# Designing a minibinder against a transposase zinc-finger protein

The target was the transposase IS204/IS1001/IS1096/IS1165 zinc-finger domain-containing protein from Syntrophobacterales bacterium CG_4_8_14_3_um_filter_49_14.

Target sequence, possibly a single domain: MQLKTILNRVQKHSSFVYTDVRFVEGDPDEIEIDIRPRRGSRATCSGCGRRGASYDTLPARRFQFVPLWGILVFFVYPMRRVDCRRCGVTVEQVPWAEGKSPITTSYAWFLAG

Starting minibinder: NEMDKVMELFEKKHPEVKEKYEKRIKKAAKESPEEFMRLLMEMMGEMLEVYMKFMEEEYGGKFSARDKRIVFVMLYIKAVMEILN

Every structure and outcome here came from computational prediction, and none from a lab measurement.

## Helix 4 and the target's loops

The first mutant, R69A, was predicted to be deleterious relative to the starting design, which served as the current lead. Arg69, on the binder's helix 4, had packed against a target loop residue that shared its number, Trp69. With alanine, the binder could not be placed confidently. Arginine can lay a long side chain across an indole ring, and a methyl group probably lacked the reach.

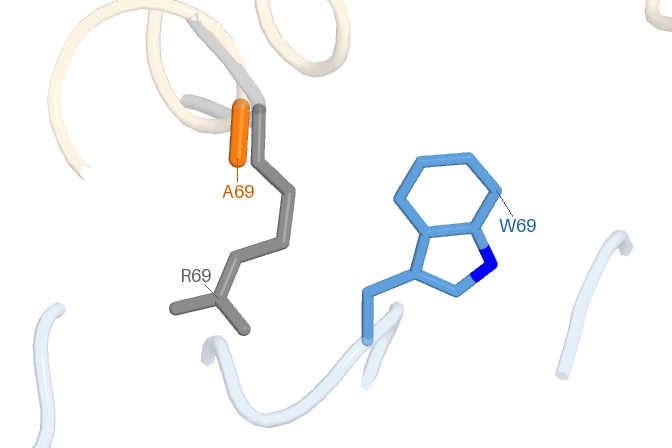
R69A beside the target's Trp69, with the old side chain in gray, the new one in orange and target residues in blue. Dashes in these pictures mark polar contacts in a single prediction; the description keeps to bonds found in a majority of the models.

R69K and V73L together were predicted to be strongly deleterious. The binder's Val73, a helical turn past Arg69, had nestled among the target's Ile31, Leu68, Trp69 and Ile71, and the mutant had no dependable binding mode. Both changes looked conservative, but lysine lacks arginine's flat guanidinium group, and leucine may have crowded a site that suited valine.

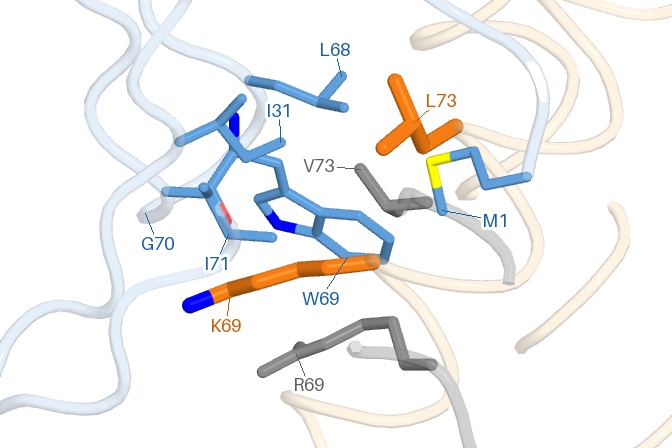
R69K and V73L with the target's Ile31, Leu68, Trp69 and Ile71.

The prediction for F72L with L84V was deleterious. In the current lead, Phe72 leaned on the target's Trp69, while Leu84, at the far end of helix 4, met the target's Leu7. The mutant's position was uncertain. Both replacements were smaller, so either could have left a hydrophobic contact underfilled.

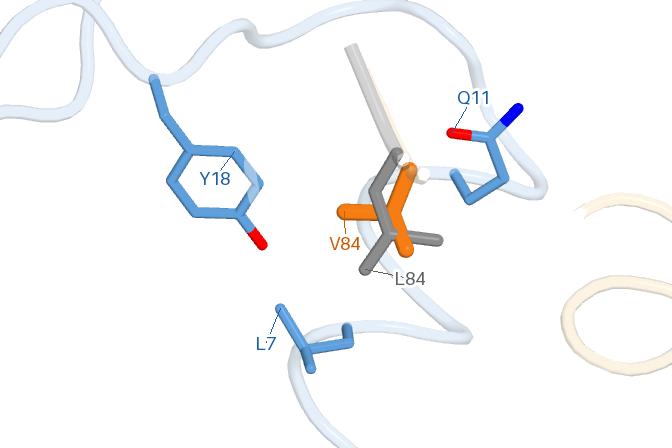
L84V near the target's Leu7, Gln11 and Tyr18.

Combining R66H with Y76E was predicted to be highly deleterious, and no reliable complex emerged. On helix 4, Arg66 had formed a salt bridge with the target's Asp29, whereas Tyr76 had no consistent partner on the target. Histidine, shorter and mostly uncharged, would be a poor substitute in that bridge, though losing the tyrosine could also have disturbed the binder's own packing.

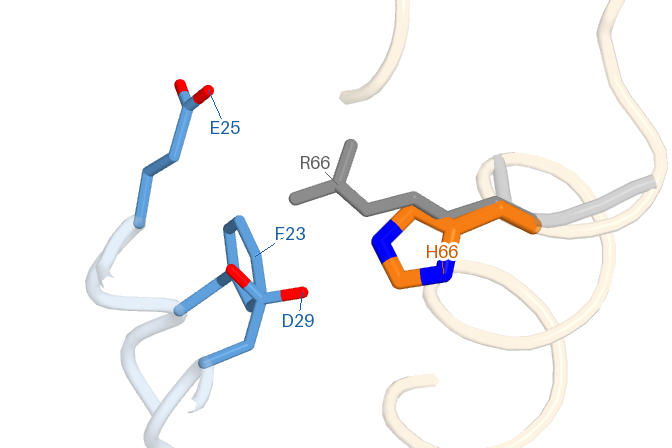
R66H near the target's Phe23, Glu25 and Asp29.

## The C-terminus and the helices behind it

N85D, at the binder's last residue, was predicted to be deleterious. Asn85 had rested on the target strand at Val17 and Tyr18 and hydrogen-bonded to the Tyr18 backbone. The aspartate version could not be positioned with confidence. Aspartate has nearly the same shape but is charged and has no side-chain hydrogen to donate, so the amide itself may have mattered.

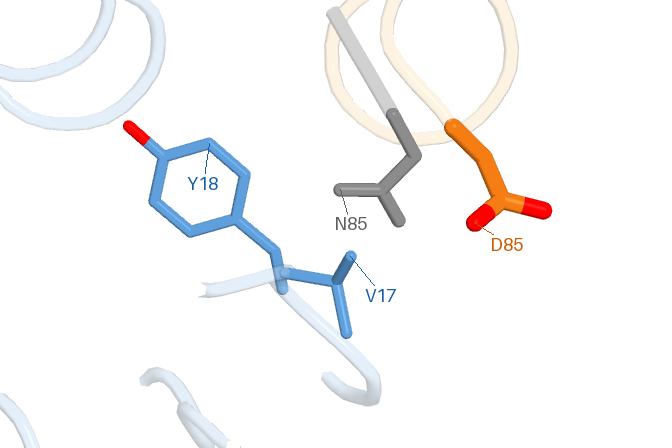
N85D beside the target's Val17 and Tyr18.

R69V came out as deleterious in the prediction, with no clear placement to replace the one that had set Arg69 against the target's Trp69. Read alongside the alanine mutant, this suggested that a short hydrophobic group was not enough here. Valine is also a poorer helix former than arginine.

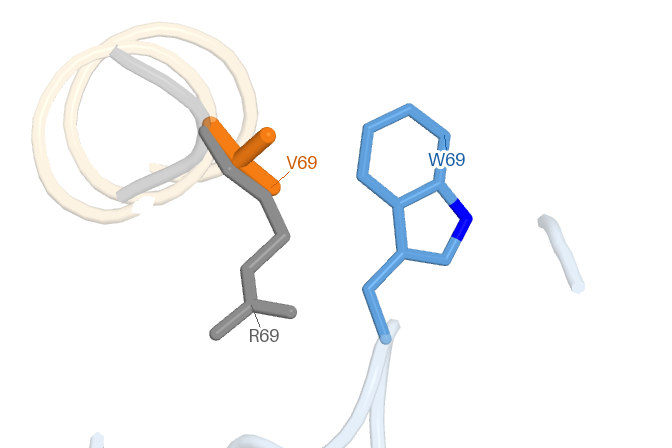
R69V next to the target's Trp69.

A mutant carrying P33E and R69I was predicted to be deleterious. Pro33, on the binder's helix 3, had only grazed the target's Lys4 and Asn8, and Arg69 had covered the target's Trp69. The new interface was unresolved. Isoleucine fitted the pattern of shorter aliphatic residues failing to replace Arg69, but its effect could not be separated from the glutamate's.

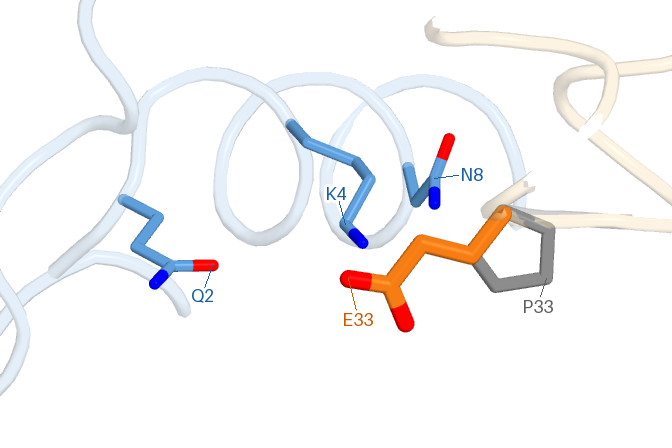
P33E near the target's Gln2, Lys4 and Asn8.

Removing the terminal side chain with N85G was predicted to be deleterious, and left the binder without a trustworthy position. Glycine offered little to pack on the target's Val17 and Tyr18. Since a charged look-alike and a deletion of the side chain had both fared worse, asparagine's neutral, polar amide seemed well suited to this strand.

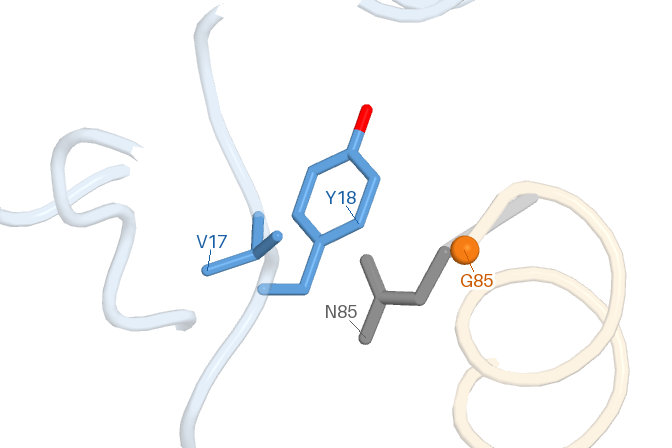
N85G by the target's Val17 and Tyr18.

For F36M plus R66L, the predicted effect was deleterious. Phe36 on helix 3 had packed against Lys4 and Leu7 of the target's N-terminal helix, and Arg66 had paired with the target's Asp29. The mutant did not settle into a credible complex. It gave up both a rigid ring and a positive charge, and either loss might have been responsible.

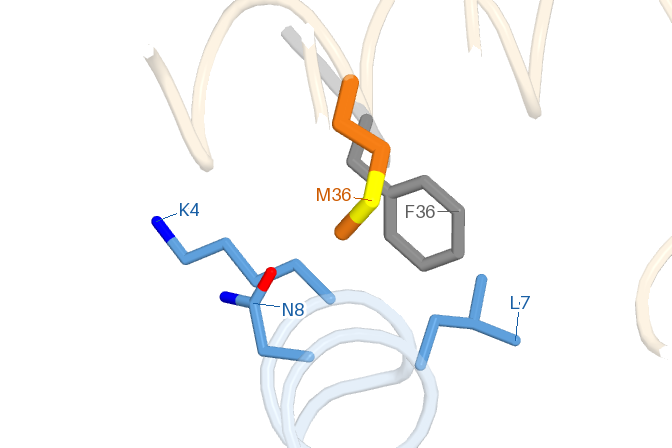
F36M with the target's Lys4, Leu7 and Asn8.

I77M and L84V, both on helix 4, were jointly predicted to be deleterious. Ile77 had sat in a hydrophobic patch formed by the target's Val21, Ile31, Ile33 and Leu68, with Leu84 against the target's Leu7. No convincing arrangement was found for the mutant. Flexible methionine may have filled the patch less snugly, although L84V had already appeared in a deleterious pair.

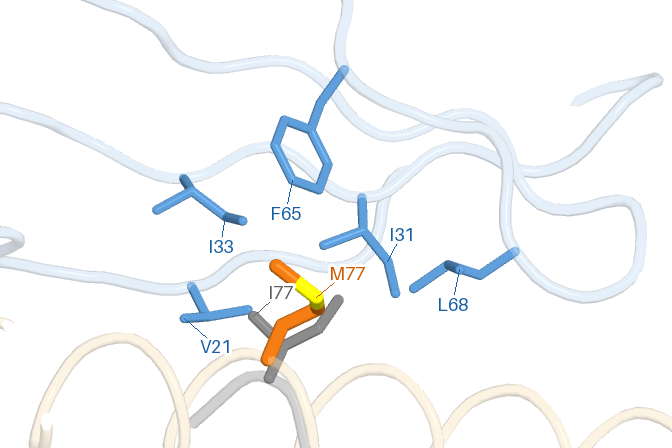
I77M among the target's Val21, Ile31, Ile33 and Leu68.

The pairing of L40R and F72M was predicted to be severely deleterious, with the binding mode left in doubt. Leu40 on helix 3 had no stable target contact, while Phe72 had packed on the target's Trp69. Losing that aromatic pairing was one plausible cost. Another was introducing a positive charge one turn from Phe36, and thus near the target's Lys4.

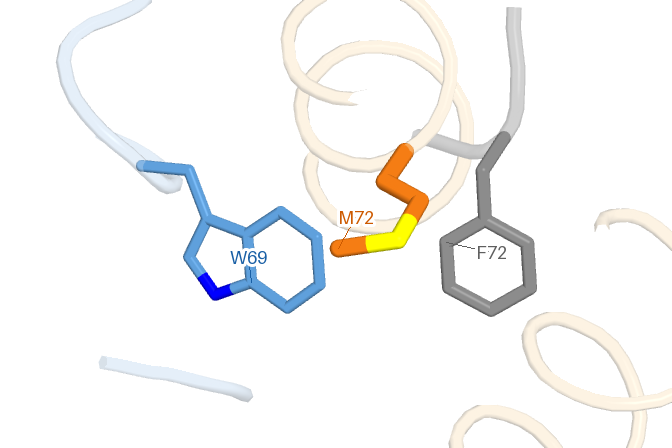
F72M beside the target's Trp69.

## Helix 3 and the target's N-terminal helix

M37Q was predicted to be beneficial, and this mutant became the current lead. Met37 on helix 3 had touched the target's Lys4 and Trp109, and glutamine kept only the Lys4 contact. Elsewhere, the backbone of the binder's Leu84 gained a hydrogen bond to the target's Gln11. A polar side chain of similar length may have been more comfortable beside lysine, and the distant bond hinted at a small shift of the whole binder.

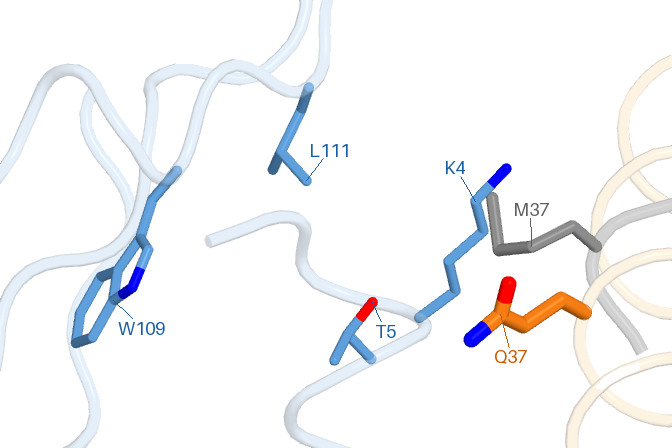
M37Q with the target's Lys4, Thr5 and Trp109.

On this new background, P33E alone was predicted to be strongly deleterious. The binder's Pro33 had merely brushed the target's Asn8, yet the glutamate mutant had no well-defined position. So light a contact did not explain the result. Proline's rigid ring may have helped set the start of helix 3.

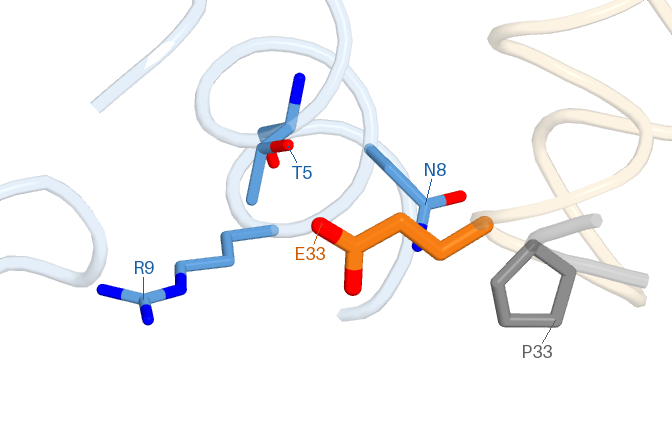
P33E near the target's Thr5, Asn8 and Arg9.

## Helices 3 and 4 across the target's strands and helix

M81F was predicted to be deleterious. Met81 on helix 4 had packed on the target's Tyr18 and Val21. Phenylalanine kept Tyr18, lost Val21 and reached the target's Ile33 and Phe75. The binder's Met41 and Asn85 picked up the target's Ala112 and Val17, respectively. However, its Phe36 lost the target's Asn8, and its Leu84 lost both the packing on Leu7 and the hydrogen bond to Gln11. The bulky ring seemed to gain local contacts by nudging the binder away from the target's N-terminal helix.

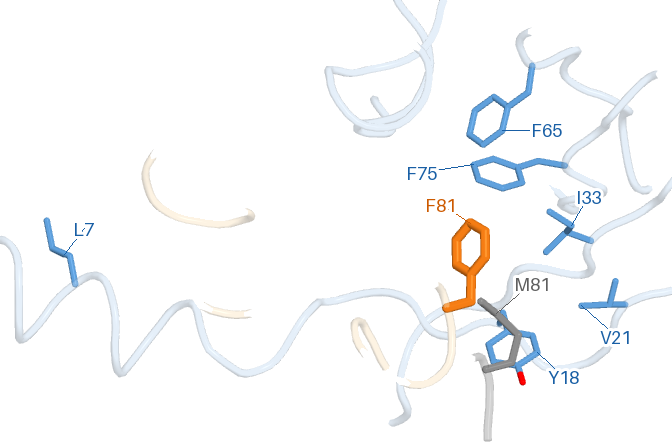
M81F among the target's Tyr18, Val21, Ile33 and Phe75.

Together, M41L and I70Y had a strongly deleterious predicted effect. Met41 on helix 3 had lain against the target's Lys4, and Ile70 on helix 4 against the target's Phe23. The mutant could not be located reliably on the target. Tyrosine may have been too large for its spot, but a contribution from the leucine could not be excluded.

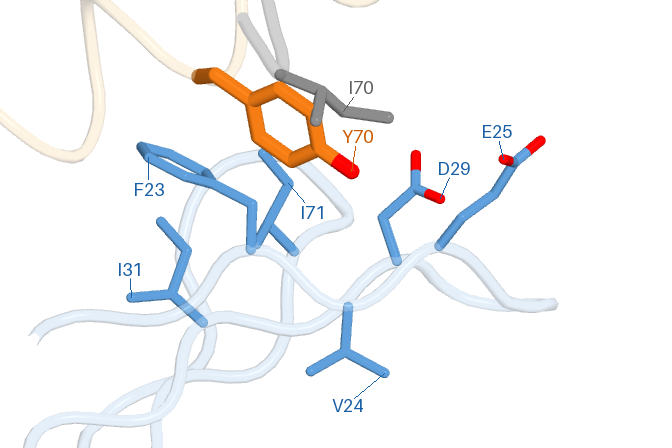
I70Y near the target's Phe23, Glu25 and Asp29.

M44L with M74F was predicted to be highly deleterious. Met44 on helix 3 had made only glancing contact with the target's Trp69, whereas Met74 on helix 4 spread across the target's Val21, Arg22, Phe23 and Ile31. No firm picture of the mutant complex emerged. Methionine can bend to follow a strand surface as a rigid ring cannot, making M74F the likelier, though unproven, cause.

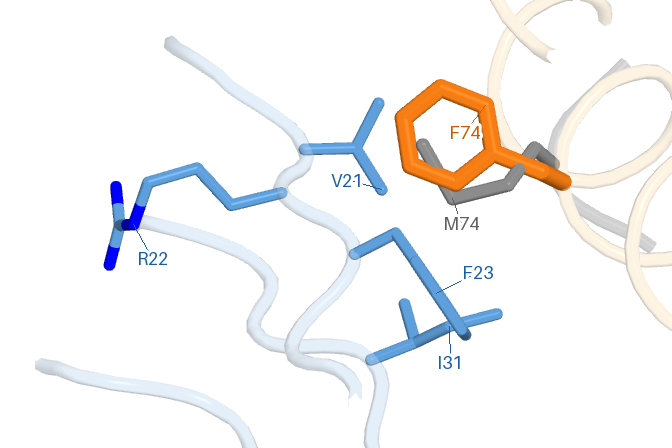
M74F against the target's Val21, Arg22, Phe23 and Ile31.

M41D combined with M81I was predicted to be strongly beneficial, and the mutant took over as the current lead, with M37Q retained. Where Met41 had simply packed on the target's Lys4, Asp41 formed a salt bridge with it. Ile81 preserved methionine's contacts with the target's Tyr18 and Val21, and the binder's Met44 now packed on the target's Trp69. The charge pairing was an appealing explanation, but compact isoleucine may also have seated helix 4 better, and neither mutation was tested alone.

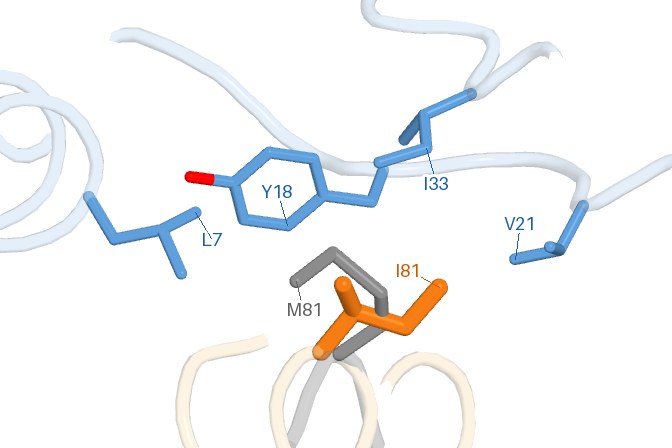
M81I with the target's Leu7, Tyr18, Val21 and Ile33.

Adding R66I and I77L was predicted to be severely deleterious. In the current lead, Arg66 made salt bridges with the target's Glu25 and Asp29, and Ile77 packed on the target's Val21, Ile31 and Ile33. The mutant's placement was unreliable. Isoleucine could not pair with those acids, and leucine's different branching may have fitted the hydrophobic patch less well.

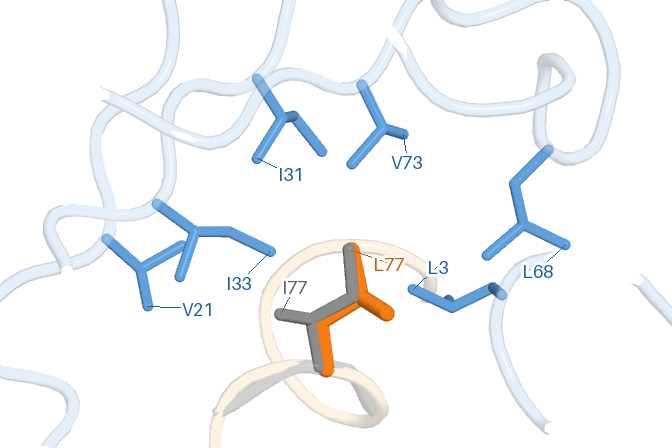
I77L near the target's Val21, Ile31, Ile33 and Leu68.

F36Y and F72M, introduced together, were predicted to be deleterious. The binder's Tyr36 kept phenylalanine's packing on the target's Lys4 and Asn8 and added a hydrogen bond to the Lys4 backbone, but lost Leu7. Met72 still touched the target's Trp69, as Phe72 had. The binder's Lys78 gained contact with the target's Val21 while Ile81 lost it, and the binder's Ala29 parted from the target's Gln11. The new hydrogen bond apparently did not make up for poorer packing, though the cost could not be assigned to either mutation.

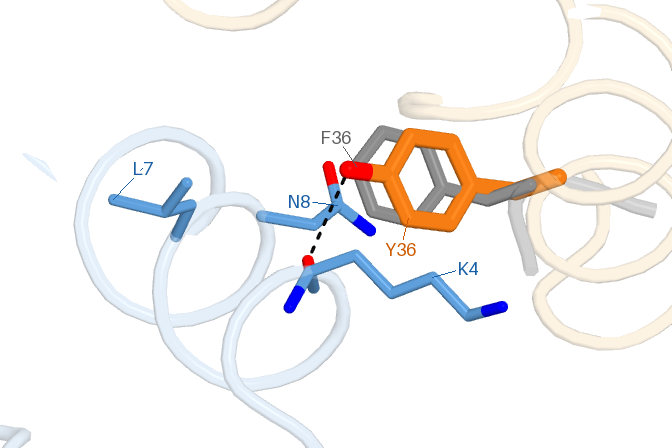
F36Y with the target's Lys4, Leu7 and Asn8.

## The assembled interface

The best design carried M37Q, M41D and M81I. It was predicted to be a large improvement on the start, with a confidently modelled interface.

Final sequence: NEMDKVMELFEKKHPEVKEKYEKRIKKAAKESPEEFQRLLDEMMGEMLEVYMKFMEEEYGGKFSARDKRIVFVMLYIKAVIEILN

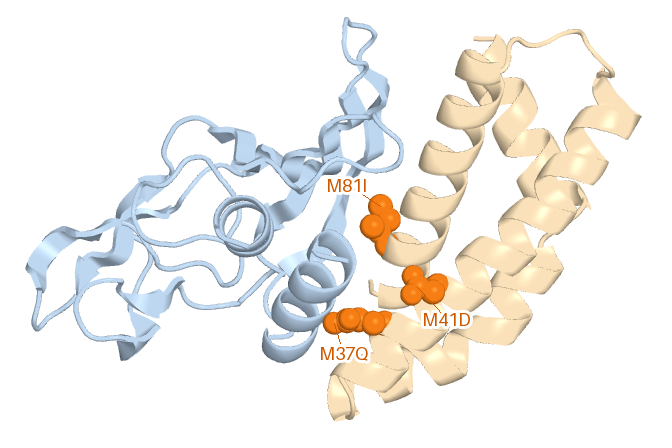
The whole final complex, with the target in pale blue, the binder in pale orange and side chains that differ from the start as orange spheres.

## What this target wants

The predictions favored a hydrophobic helix 4 laid along the target's strands and nearby loop. The binder's Ile70 and Met3 met the target's Phe23, while Val73, Met74, Ile77 and Ile81 covered the surface running from the target's Ile71 through Ile31 and Val21 to Tyr18. Aliphatic side chains suited this stretch of helix 4. Mutants with aromatics at binder positions 70, 74 or 81 all fared worse, though only M81F was tested alone.

The target's Trp69 was best served by long or aromatic neighbors: the binder's Met44, Leu48, Phe72 and Arg69, which also hydrogen-bonded to its backbone. At the target's N-terminal helix, the binder's Phe36 and Leu84 packed on Leu7.

Around these hydrophobic contacts, the predictions favored matched polar groups: Gln37 and Asp41 facing the target's Lys4, Arg66 facing its Glu25 and Asp29, and Asn85 at its Tyr18 backbone. The clearest changes to avoid, each predicted to be deleterious alone, were shortening Arg69 to alanine or valine, replacing Asn85 with aspartate or glycine, putting phenylalanine at position 81, and exchanging Pro33 for glutamate.